A tryptophan on one helix of the target, a DinB family protein, offers a broad aromatic face, with small alanines just along the helix and charged side chains nearby. Our binder is a nanobody that meets this surface through its three CDR loops. All the structures and outcomes here are computed, and none has been measured.

Target sequence: MKTIIRMMDHMYWANARLFAVLHATADVNYDIIKLMNHIAAAEQVWLTRLEGKSSAHITIWESNDIASLGARLQENERQYKRYINELTEAQLDDQIQYQSQNGTAFQSSIGEILMHVALHGQYHRGQINRALRESSDNPISVDYIMFSRIDS

Starting nanobody: QVQLQQSGGGLVQAGGSLRLSCAASGRTSRIFAIGWFRQAPGKEREFVGGILIFGLFTTYADSVRGRFTISRDDAKATVYLQMNSLKPEDTAVYYCATLDPRSEDLGPDGYTIWGQGTQVTVSS

Predicted starting complex, target first:
């Protein structure tokens, strides 16, 4: 439980850090906004699955509106914190049934899904940092170890 | 440019409480975090705690964890430091400061814009 909570806390922090840079930037690269929206959408899809709801109606959307992205990330944080606050350690092994986009059925434990959401976000944050370098901006470090030194 | 105006503080008995305020104005989009620092006479300035302006993240130095709480009022662009269970060791000048979104140094040395300081005195 503690490790998963720390991985999720890193996710919230890393999203906030990248968003703060985008919010302070006059002309944001569209590919970076698209990647941030993908992170936010995946967080929402998986939370909907964790709650036992169909995620088939949730569409990946693109937005060039920074305010809309910020609100979505913050709402995901609130919802994940509420969900995790009601979990017990034993429930991490509970199985969640869901479908892929082509209708194939899968099941995964709550613990595996939470770990996936954190890692999936970090994977795409690497792509965001590559896109920053390609547009001659400095990468923004969101390494877990950096987070761990700030939140001690 | 960002400007920080502090208020609150004063003299309080040990075990008492105070609330400090830090109001931000100007180019507030240039704020990633607000940090609270304190400096006692003859000592180095130390980090007390901080809050991100986006999201729900707060952090605290071990010496104040559980006693101090940082909150924000986005409508007033103001951050608060609620100090409870005060001890004589908490006597210091308290500063708020900003961390720029693009700062590479997220530690105490990365804070660049400072409030004017507020005296807190805790008597035994």
């Amino acid at each position: 439980m503690k490790t998963i909570i720390r991985m999720m806390d890193h996710m919230y922090w890393a999203n906030a850090r990248l968003f703060a840079v985008l919010h302070a930037t006059a002309d944001v690269n569209y590919d970076i906004i698209k990647l941030m929206n993908h992170i936010a959408a995946a967080e929402q899809v998986w939370l909907t699955r964790l709650e036992g709801k169909s995620s088939a109606h949730i569409t990946i959307w693109e937005s060039n509106d920074i305010a809309s992205l910020g609100a979505r990330l913050q709402e995901n944080e609130r919802q994940y914190k509420r969900y995790i606050n009601e979990l017990t350690e034993a429930q991490l092994d509970d199985q969640i049934q869901y479908q892929s986009q082509n209708g194939t059925a899968f099941q995964s434990s709550i613990g595996e899904i939470l770990m996936h959401v954190a890692l999936h976000g970090q994977y795409h944050r690497g792509q965001i940092n590559r896109a920053l370098r390609e547009s001659s901006d400095n990468p923004i470090s969101v390494d877990y170890i950096m987070f761990s030194r700030i939140d001690s | 440019q960002v400007q920080l105006q502090q208020s609150g503080g004063g003299l309080v008995q040990a075990g008492g409480s105070l609330r400090l305020s830090c109001a931000a104005s100007g180019r507030t989009s240039r704020i990633f975090a607000i940090g609270w620092f304190r400096q006692a006479p003859g000592k180095e300035r130390e980090f007390v705690g901080g809050i991100l302006i986006f999201g729900l993240f707060t952090t605290y130095a071990d010496s104040v964890r559980g006693r101090f709480t940082i909150s924000r009022d986005d409508a007033k662009a103001t951050v608060y430091l609620q100090m409870n269970s005060l001890k004589p060791e908490d006597t210091a000048v308290y500063y708020c400061a900003t961390l720029d979104p693009r700062s590479e140094d997220l530690g105490p040395d990365g804070y660049t814009i400072w409030g004017q300081g507020t005296q807190v005195t805790v008597s035994s």

Numbering runs sequentially along each chain, with no antibody scheme. Mutations are always in the binder, and each candidate is built on the running best.

## Candidate 1

Is Leu56→Ile + Pro101→Arg + Arg102→Ser + Ser103→Ile predicted to be favourable or unfavourable for binding? Strongly unfavourable, so the start stands. Originally, CDR3's Pro101 rests on the target's Ala20 and Val21, Arg102 hydrogen-bonds to Thr25, and the Ser103 backbone to Arg17. The variant has no reliable placement. Arginine may suit that nonpolar patch poorly, but we cannot single out one mutation.

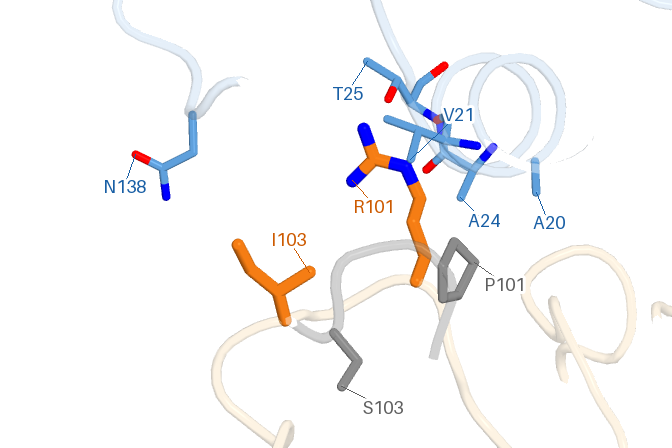
Pro101→Arg and Ser103→Ile, laid onto the earlier pose near Ala20, Val21 and Thr25, with old side chains gray, new ones orange and target residues blue. In every panel, a dashed line is a polar contact in that particular model; the discussion ignores those that don't recur across predictions.

## Candidate 2

Which should bind more tightly, Leu52→Ser + Leu56→Asp + Pro101→Ile + Leu106→Tyr or the running best? The running best, by a wide predicted margin. Its Leu106 nestles among the target's Trp13, Arg17, Met146 and Ile150, while Leu56 lies against Glu77 and Arg78. No dependable pose emerges for the variant. Tyrosine might crowd the former site, and aspartate might repel Glu77.

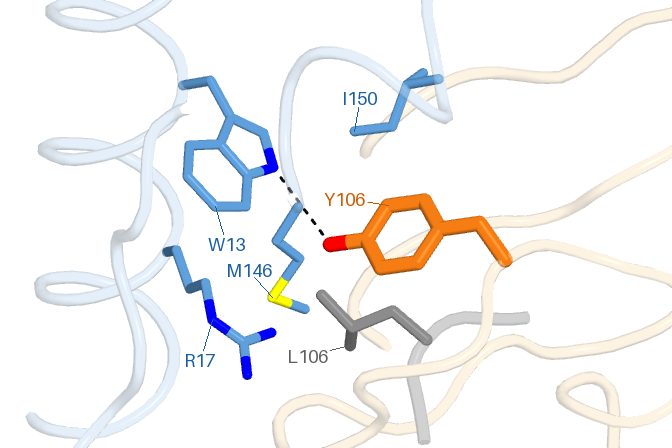
Leu106→Tyr with the target's Trp13, Arg17, Met146 and Ile150.

## Candidate 3

Is predicted binding impaired by Phe54→Val + Leu56→Gln? Yes, severely, and the docking becomes uncertain. In the running best, CDR2's Phe54 covers the target's Phe19, Ala20 and His23. Valine offers much less surface, and glutamine makes position 56 polar, so the loop plausibly loses its hydrophobic hold.

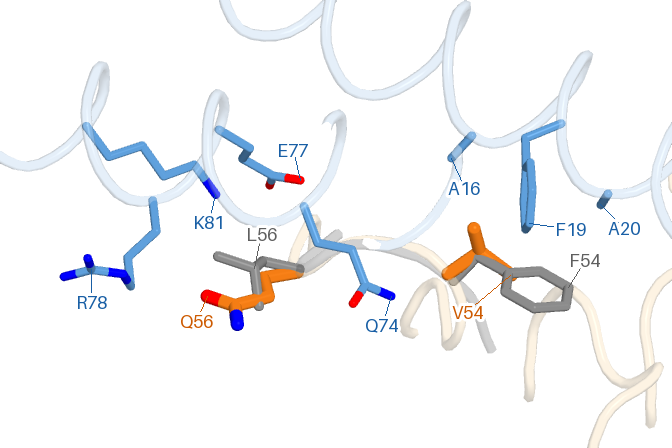
Phe54→Val and Leu56→Gln near the target's Phe19, Ala20, Glu77 and Arg78.

## Candidate 4

Does Phe54→Val + Leu56→Ile + Thr58→Ala + Thr59→Ile look favourable for binding? It is predicted to be unfavourable, and we keep the start. Val54 reaches the target's Phe19 but misses Ala20 and His23. Ile56 touches Glu77 and Lys81, without leucine's backbone hydrogen bond to Glu77. Positions 58 and 59 make little contact before or after, so the losses at 54 and 56 seem the likelier cause.

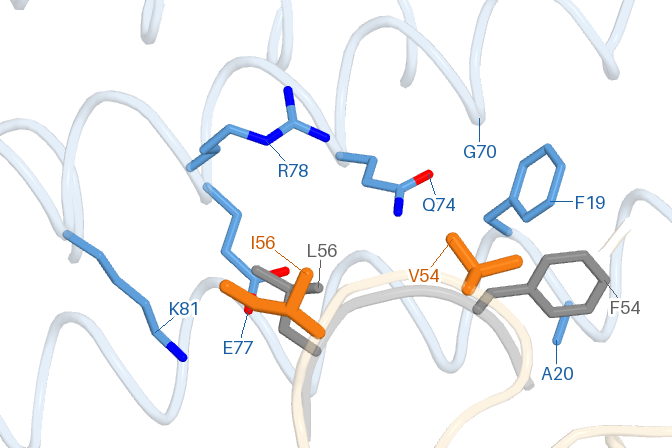
Leu56→Ile and Phe54→Val with the target's Phe19, Ala20, Glu77 and Lys81.

## Candidate 5

Set Phe54→Tyr + Gly55→Ser beside the running best: which is expected to bind more tightly? The variant, which becomes the running best. Tyr54 keeps the ring's contacts and adds the target's Ala16. Glycine only grazed Glu77, whereas serine's hydroxyl hydrogen-bonds to it. Elsewhere, the binder's Leu52 settles against Trp13 and its Arg72 bonds to Gln74. Either mutation could contribute.

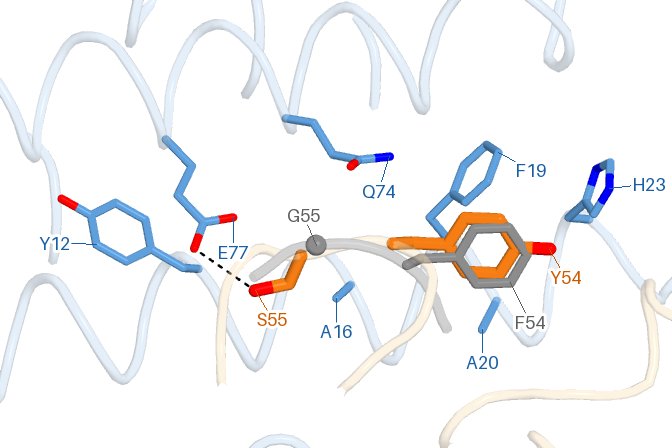
Phe54→Tyr and Gly55→Ser with the target's Ala16, Phe19, His23 and Glu77.

## Candidate 6

Does Tyr54→Arg + Leu106→Lys impair binding? The prediction says yes, badly, and gives no trustworthy pose. Tyr54 had covered the target's Ala16, Phe19, Ala20 and His23, and Leu106 had met Trp13, Arg17 and Met146. Both largely nonpolar patches now receive a positive charge, which is probably costly to bury.

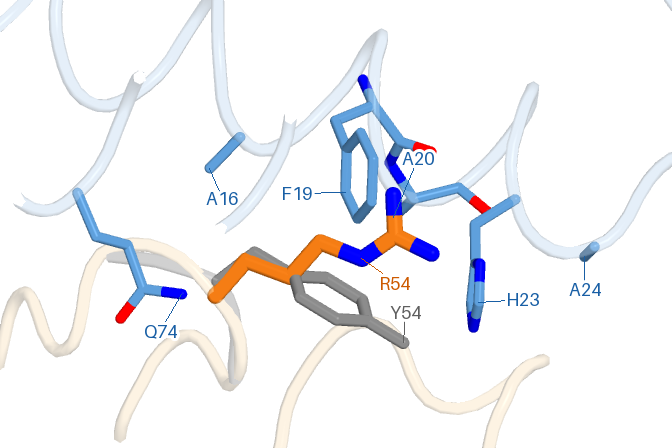
Tyr54→Arg, laid onto the earlier pose by the target's Ala16, Phe19, Ala20 and His23.

## Candidate 7

Is Phe57→Tyr + Leu106→Val favourable or unfavourable for predicted binding? Favourable, and both mutations carry forward. Phe57 touched the target's Phe147, and Tyr57 reaches Asp9 and Ile150 too. Val106 stays with Trp13 and Met146, trading Arg17 for Ile150. The binder's Phe32 gains Trp13 and its Phe47 gains Asp151, though Arg102 loses Thr25. A snugger overall fit may explain the gain.

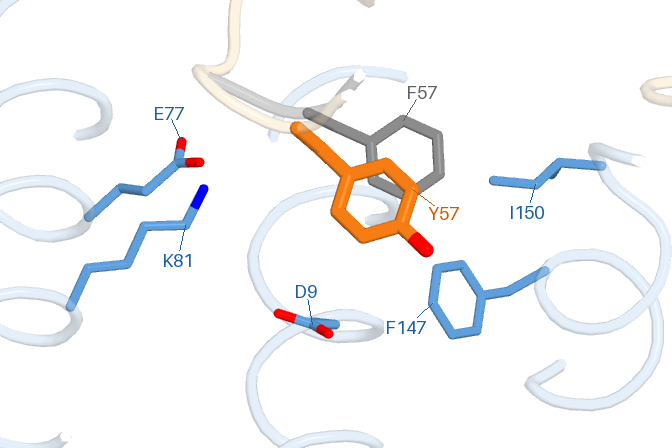
Phe57→Tyr with the target's Asp9, Phe147 and Ile150.

## Candidate 8

Which is modelled as the tighter binder, Phe32→Val + Leu56→His or the running best? The running best, by far. CDR1's Phe32 spans the target's Trp13, Ala16, Arg17 and Ala20, while valine meets only Ala20 and Val21. His56 has no lasting contact where leucine held Glu77 and Arg78. The binder shifts and its Leu52 leaves Trp13, suggesting that the replaced residues helped to seat it.

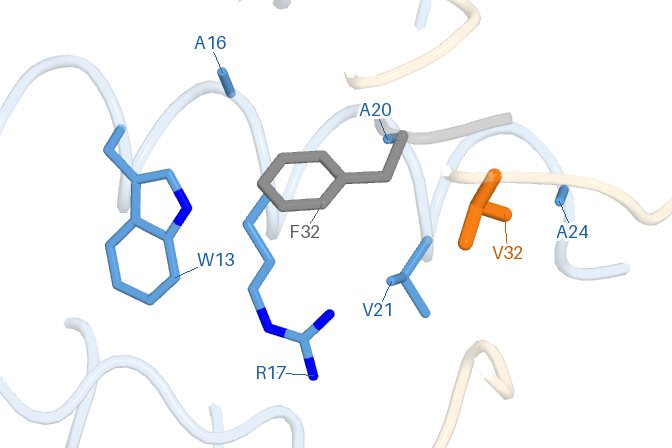
Phe32→Val near the target's Trp13, Arg17, Ala20 and Val21.

## Candidate 9

Is binding expected to suffer from Tyr54→Val + Arg102→Ala? Yes, greatly, with no clear bound arrangement. The ring over the target's Phe19 and His23 is removed. So is Arg102, which in the running best touches Val21 and Ile140 and forms a salt bridge with Asp137. Either loss could matter.

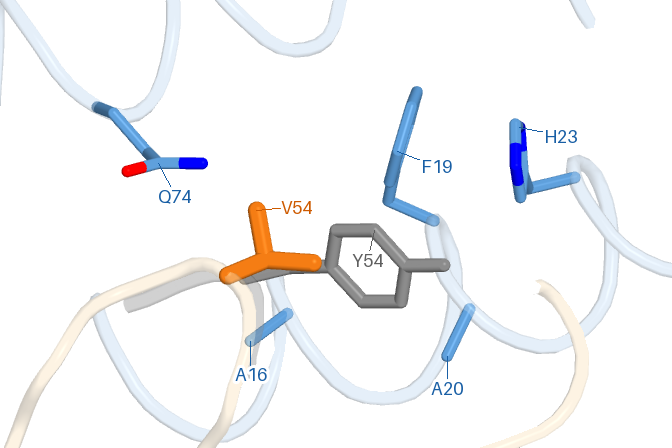
Tyr54→Val, laid onto the earlier pose near the target's Phe19, Ala20 and His23.

## Candidate 10

Should Ser55→Thr + Pro101→Gly be favourable for binding? It is predicted to be very unfavourable. Thr55 preserves the hydrogen bond to the target's Glu77 and adds Ala16. Gly101 keeps the backbone bond to Arg17 but gives up proline's contact with Ala20 and Val21. The binder's Tyr54 also loses His23, and Tyr57 loses Asp9. Glycine may loosen CDR3, or threonine's methyl may nudge CDR2.

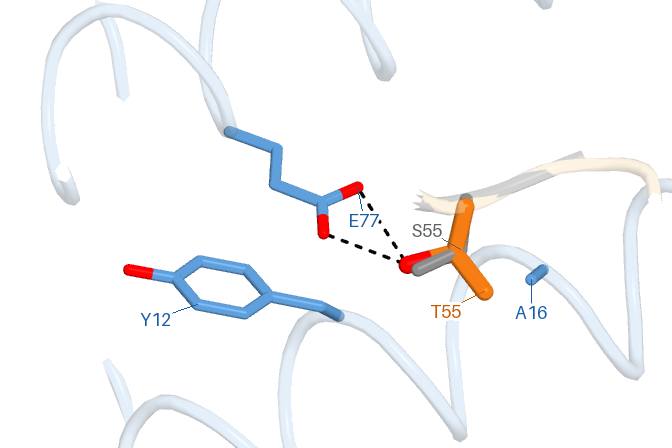
Ser55→Thr with the target's Tyr12, Ala16 and Glu77.

## Candidate 11

Between Tyr54→Phe + Leu56→Pro + Pro101→Val + Glu104→Thr and the running best, which has the stronger predicted binding? The variant, and it takes over. Phe54 drops the target's Ala16 but gains a backbone hydrogen bond to Gln74. Pro56 retains only its contact with Glu77, Val101 only Ala20, and position 104 still just brushes Met146. The binder's Thr59 gains Ile150, while other contacts fade. These contacts do not readily explain the improvement; perhaps proline stiffens CDR2 in a useful shape.

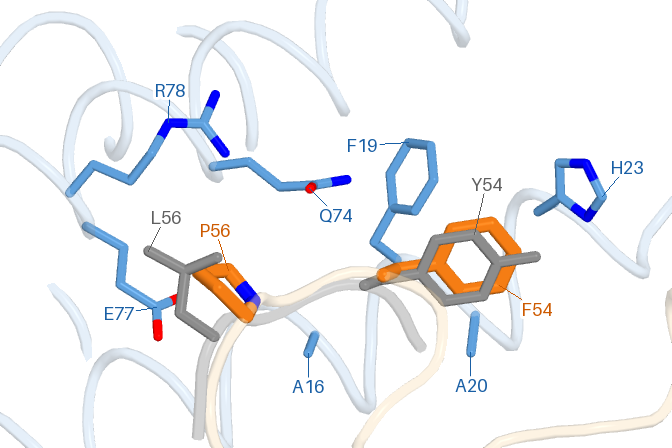
Tyr54→Phe and Leu56→Pro with the target's Phe19, His23, Gln74 and Glu77.

## Candidate 12

Does Phe54→Glu + Ser55→Arg + Gly107→Leu + Pro108→Arg impair modelled binding? Yes, heavily, and the nanobody docks differently. Glu54 abandons the target's Phe19 patch for a salt bridge with Arg17, and Arg55 leaves Glu77 for Asn138 and Pro139. Leu107 lands on Phe19 and His23, while Arg108 loses proline's hold on Asp151 and Ser152. The new polar contacts apparently cannot replace the old fit.

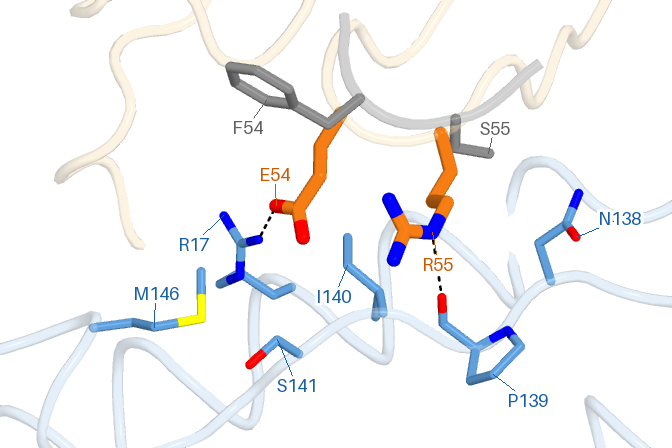
Phe54→Glu and Ser55→Arg near the target's Arg17, Asn138 and Pro139, with the old binder laid onto the new pose.

## Candidate 13

Is Phe54→Ile + Tyr57→Phe computed to be favourable or unfavourable for binding? Unfavourable, so the running best stays. Ile54 keeps the target's Phe19, Ala20 and Gln74, and picks up Ala16 but loses His23. Phe57 keeps tyrosine's contacts and adds Ile150. The contacts give little explanation, though the missing ring at 54 or hydroxyl at 57 may count.

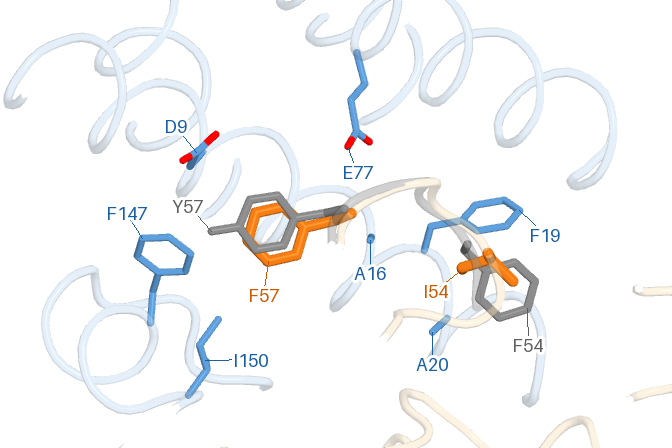
Tyr57→Phe and Phe54→Ile with the target's Asp9, Phe19, Ala20 and Phe147.

## Candidate 14

Which should hold the target more tightly, Leu52→Tyr + Tyr57→His + Ser103→Arg + Val106→Ile or the running best? The prediction strongly favours the running best. Positions 52, 103 and 106 keep their partners. His57, however, exchanges the target's Asp9, Phe147 and Glu77 for hydrogen bonds to Lys81 and Asp151. The binder's Phe32 also loses Trp13, and Phe54 loses Gln74. Position 57 is a suspect, although the larger side chains elsewhere could cause crowding.

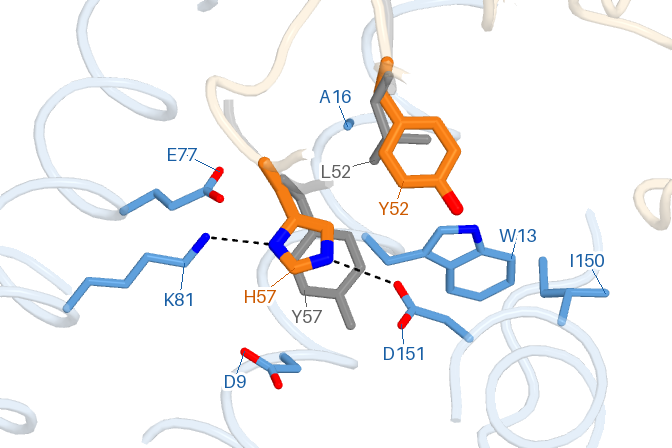
Tyr57→His and Leu52→Tyr with the target's Asp9, Trp13, Lys81 and Asp151.

## Candidate 15

Is predicted binding impaired by Leu52→Ile + Ser103→Thr? Yes, it is weaker. Ile52 still touches the target's Trp13, and the Thr103 backbone still bonds to Arg17. The binder's Tyr57 gains Ile150, but Phe54 loses its bond to Gln74. Both new side chains branch close to the backbone and might distort their loops, though the contacts alone settle little.

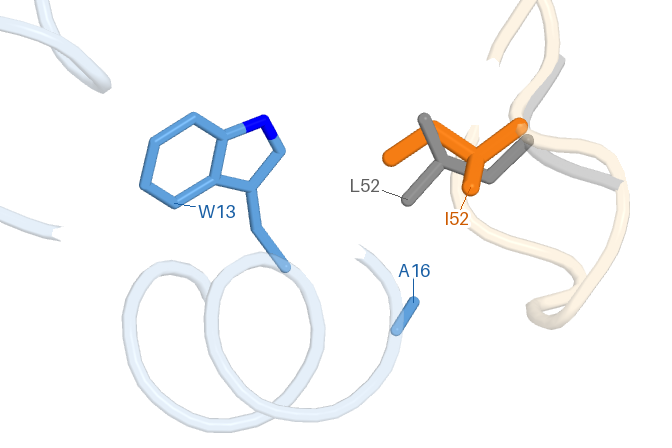
Leu52→Ile with the target's Trp13 and Ala16.

## What does this target want?

Candidate 11 is the overall best, with a confidently modelled interface and far better predicted binding than the start. It carries Gly55→Ser + Leu56→Pro + Phe57→Tyr + Pro101→Val + Glu104→Thr + Leu106→Val, with position 54 back at phenylalanine.

Final nanobody: QVQLQQSGGGLVQAGGSLRLSCAASGRTSRIFAIGWFRQAPGKEREFVGGILIFSPYTTYADSVRGRFTISRDDAKATVYLQMNSLKPEDTAVYYCATLDVRSTDVGPDGYTIWGQGTQVTVSS

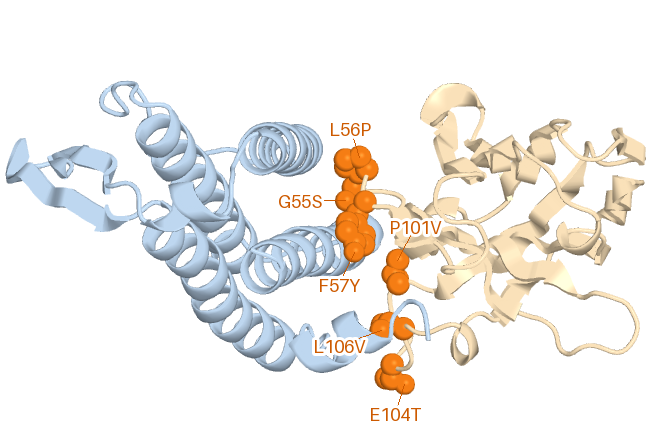
The final complex, with the target pale blue, the binder pale orange and side chains that differ from the start as orange spheres.

Since no mutation was tested alone, each preference is an inference. The predictions favour hydrophobic cover for the target's Trp13, from the binder's Phe32, Leu52 and a compact aliphatic residue at 106. They favour an aromatic ring at binder position 54 over Phe19, Ala20 and His23, tyrosine at 57 against Asp9 and Phe147, and proline or valine at 101 on Ala20.

Around these, the favoured design sets Ser55 and Pro56 against the target's Glu77, pairs Arg102 with Asp137, and bonds the Ser103 backbone to Arg17. Its Phe47, Thr59 and Pro108 hold the target's tail around Asp151.

The predictions disfavour combinations that remove the ring at binder position 32 or 54, put charge at 54, 101 or 106, or place a polar side chain at 56.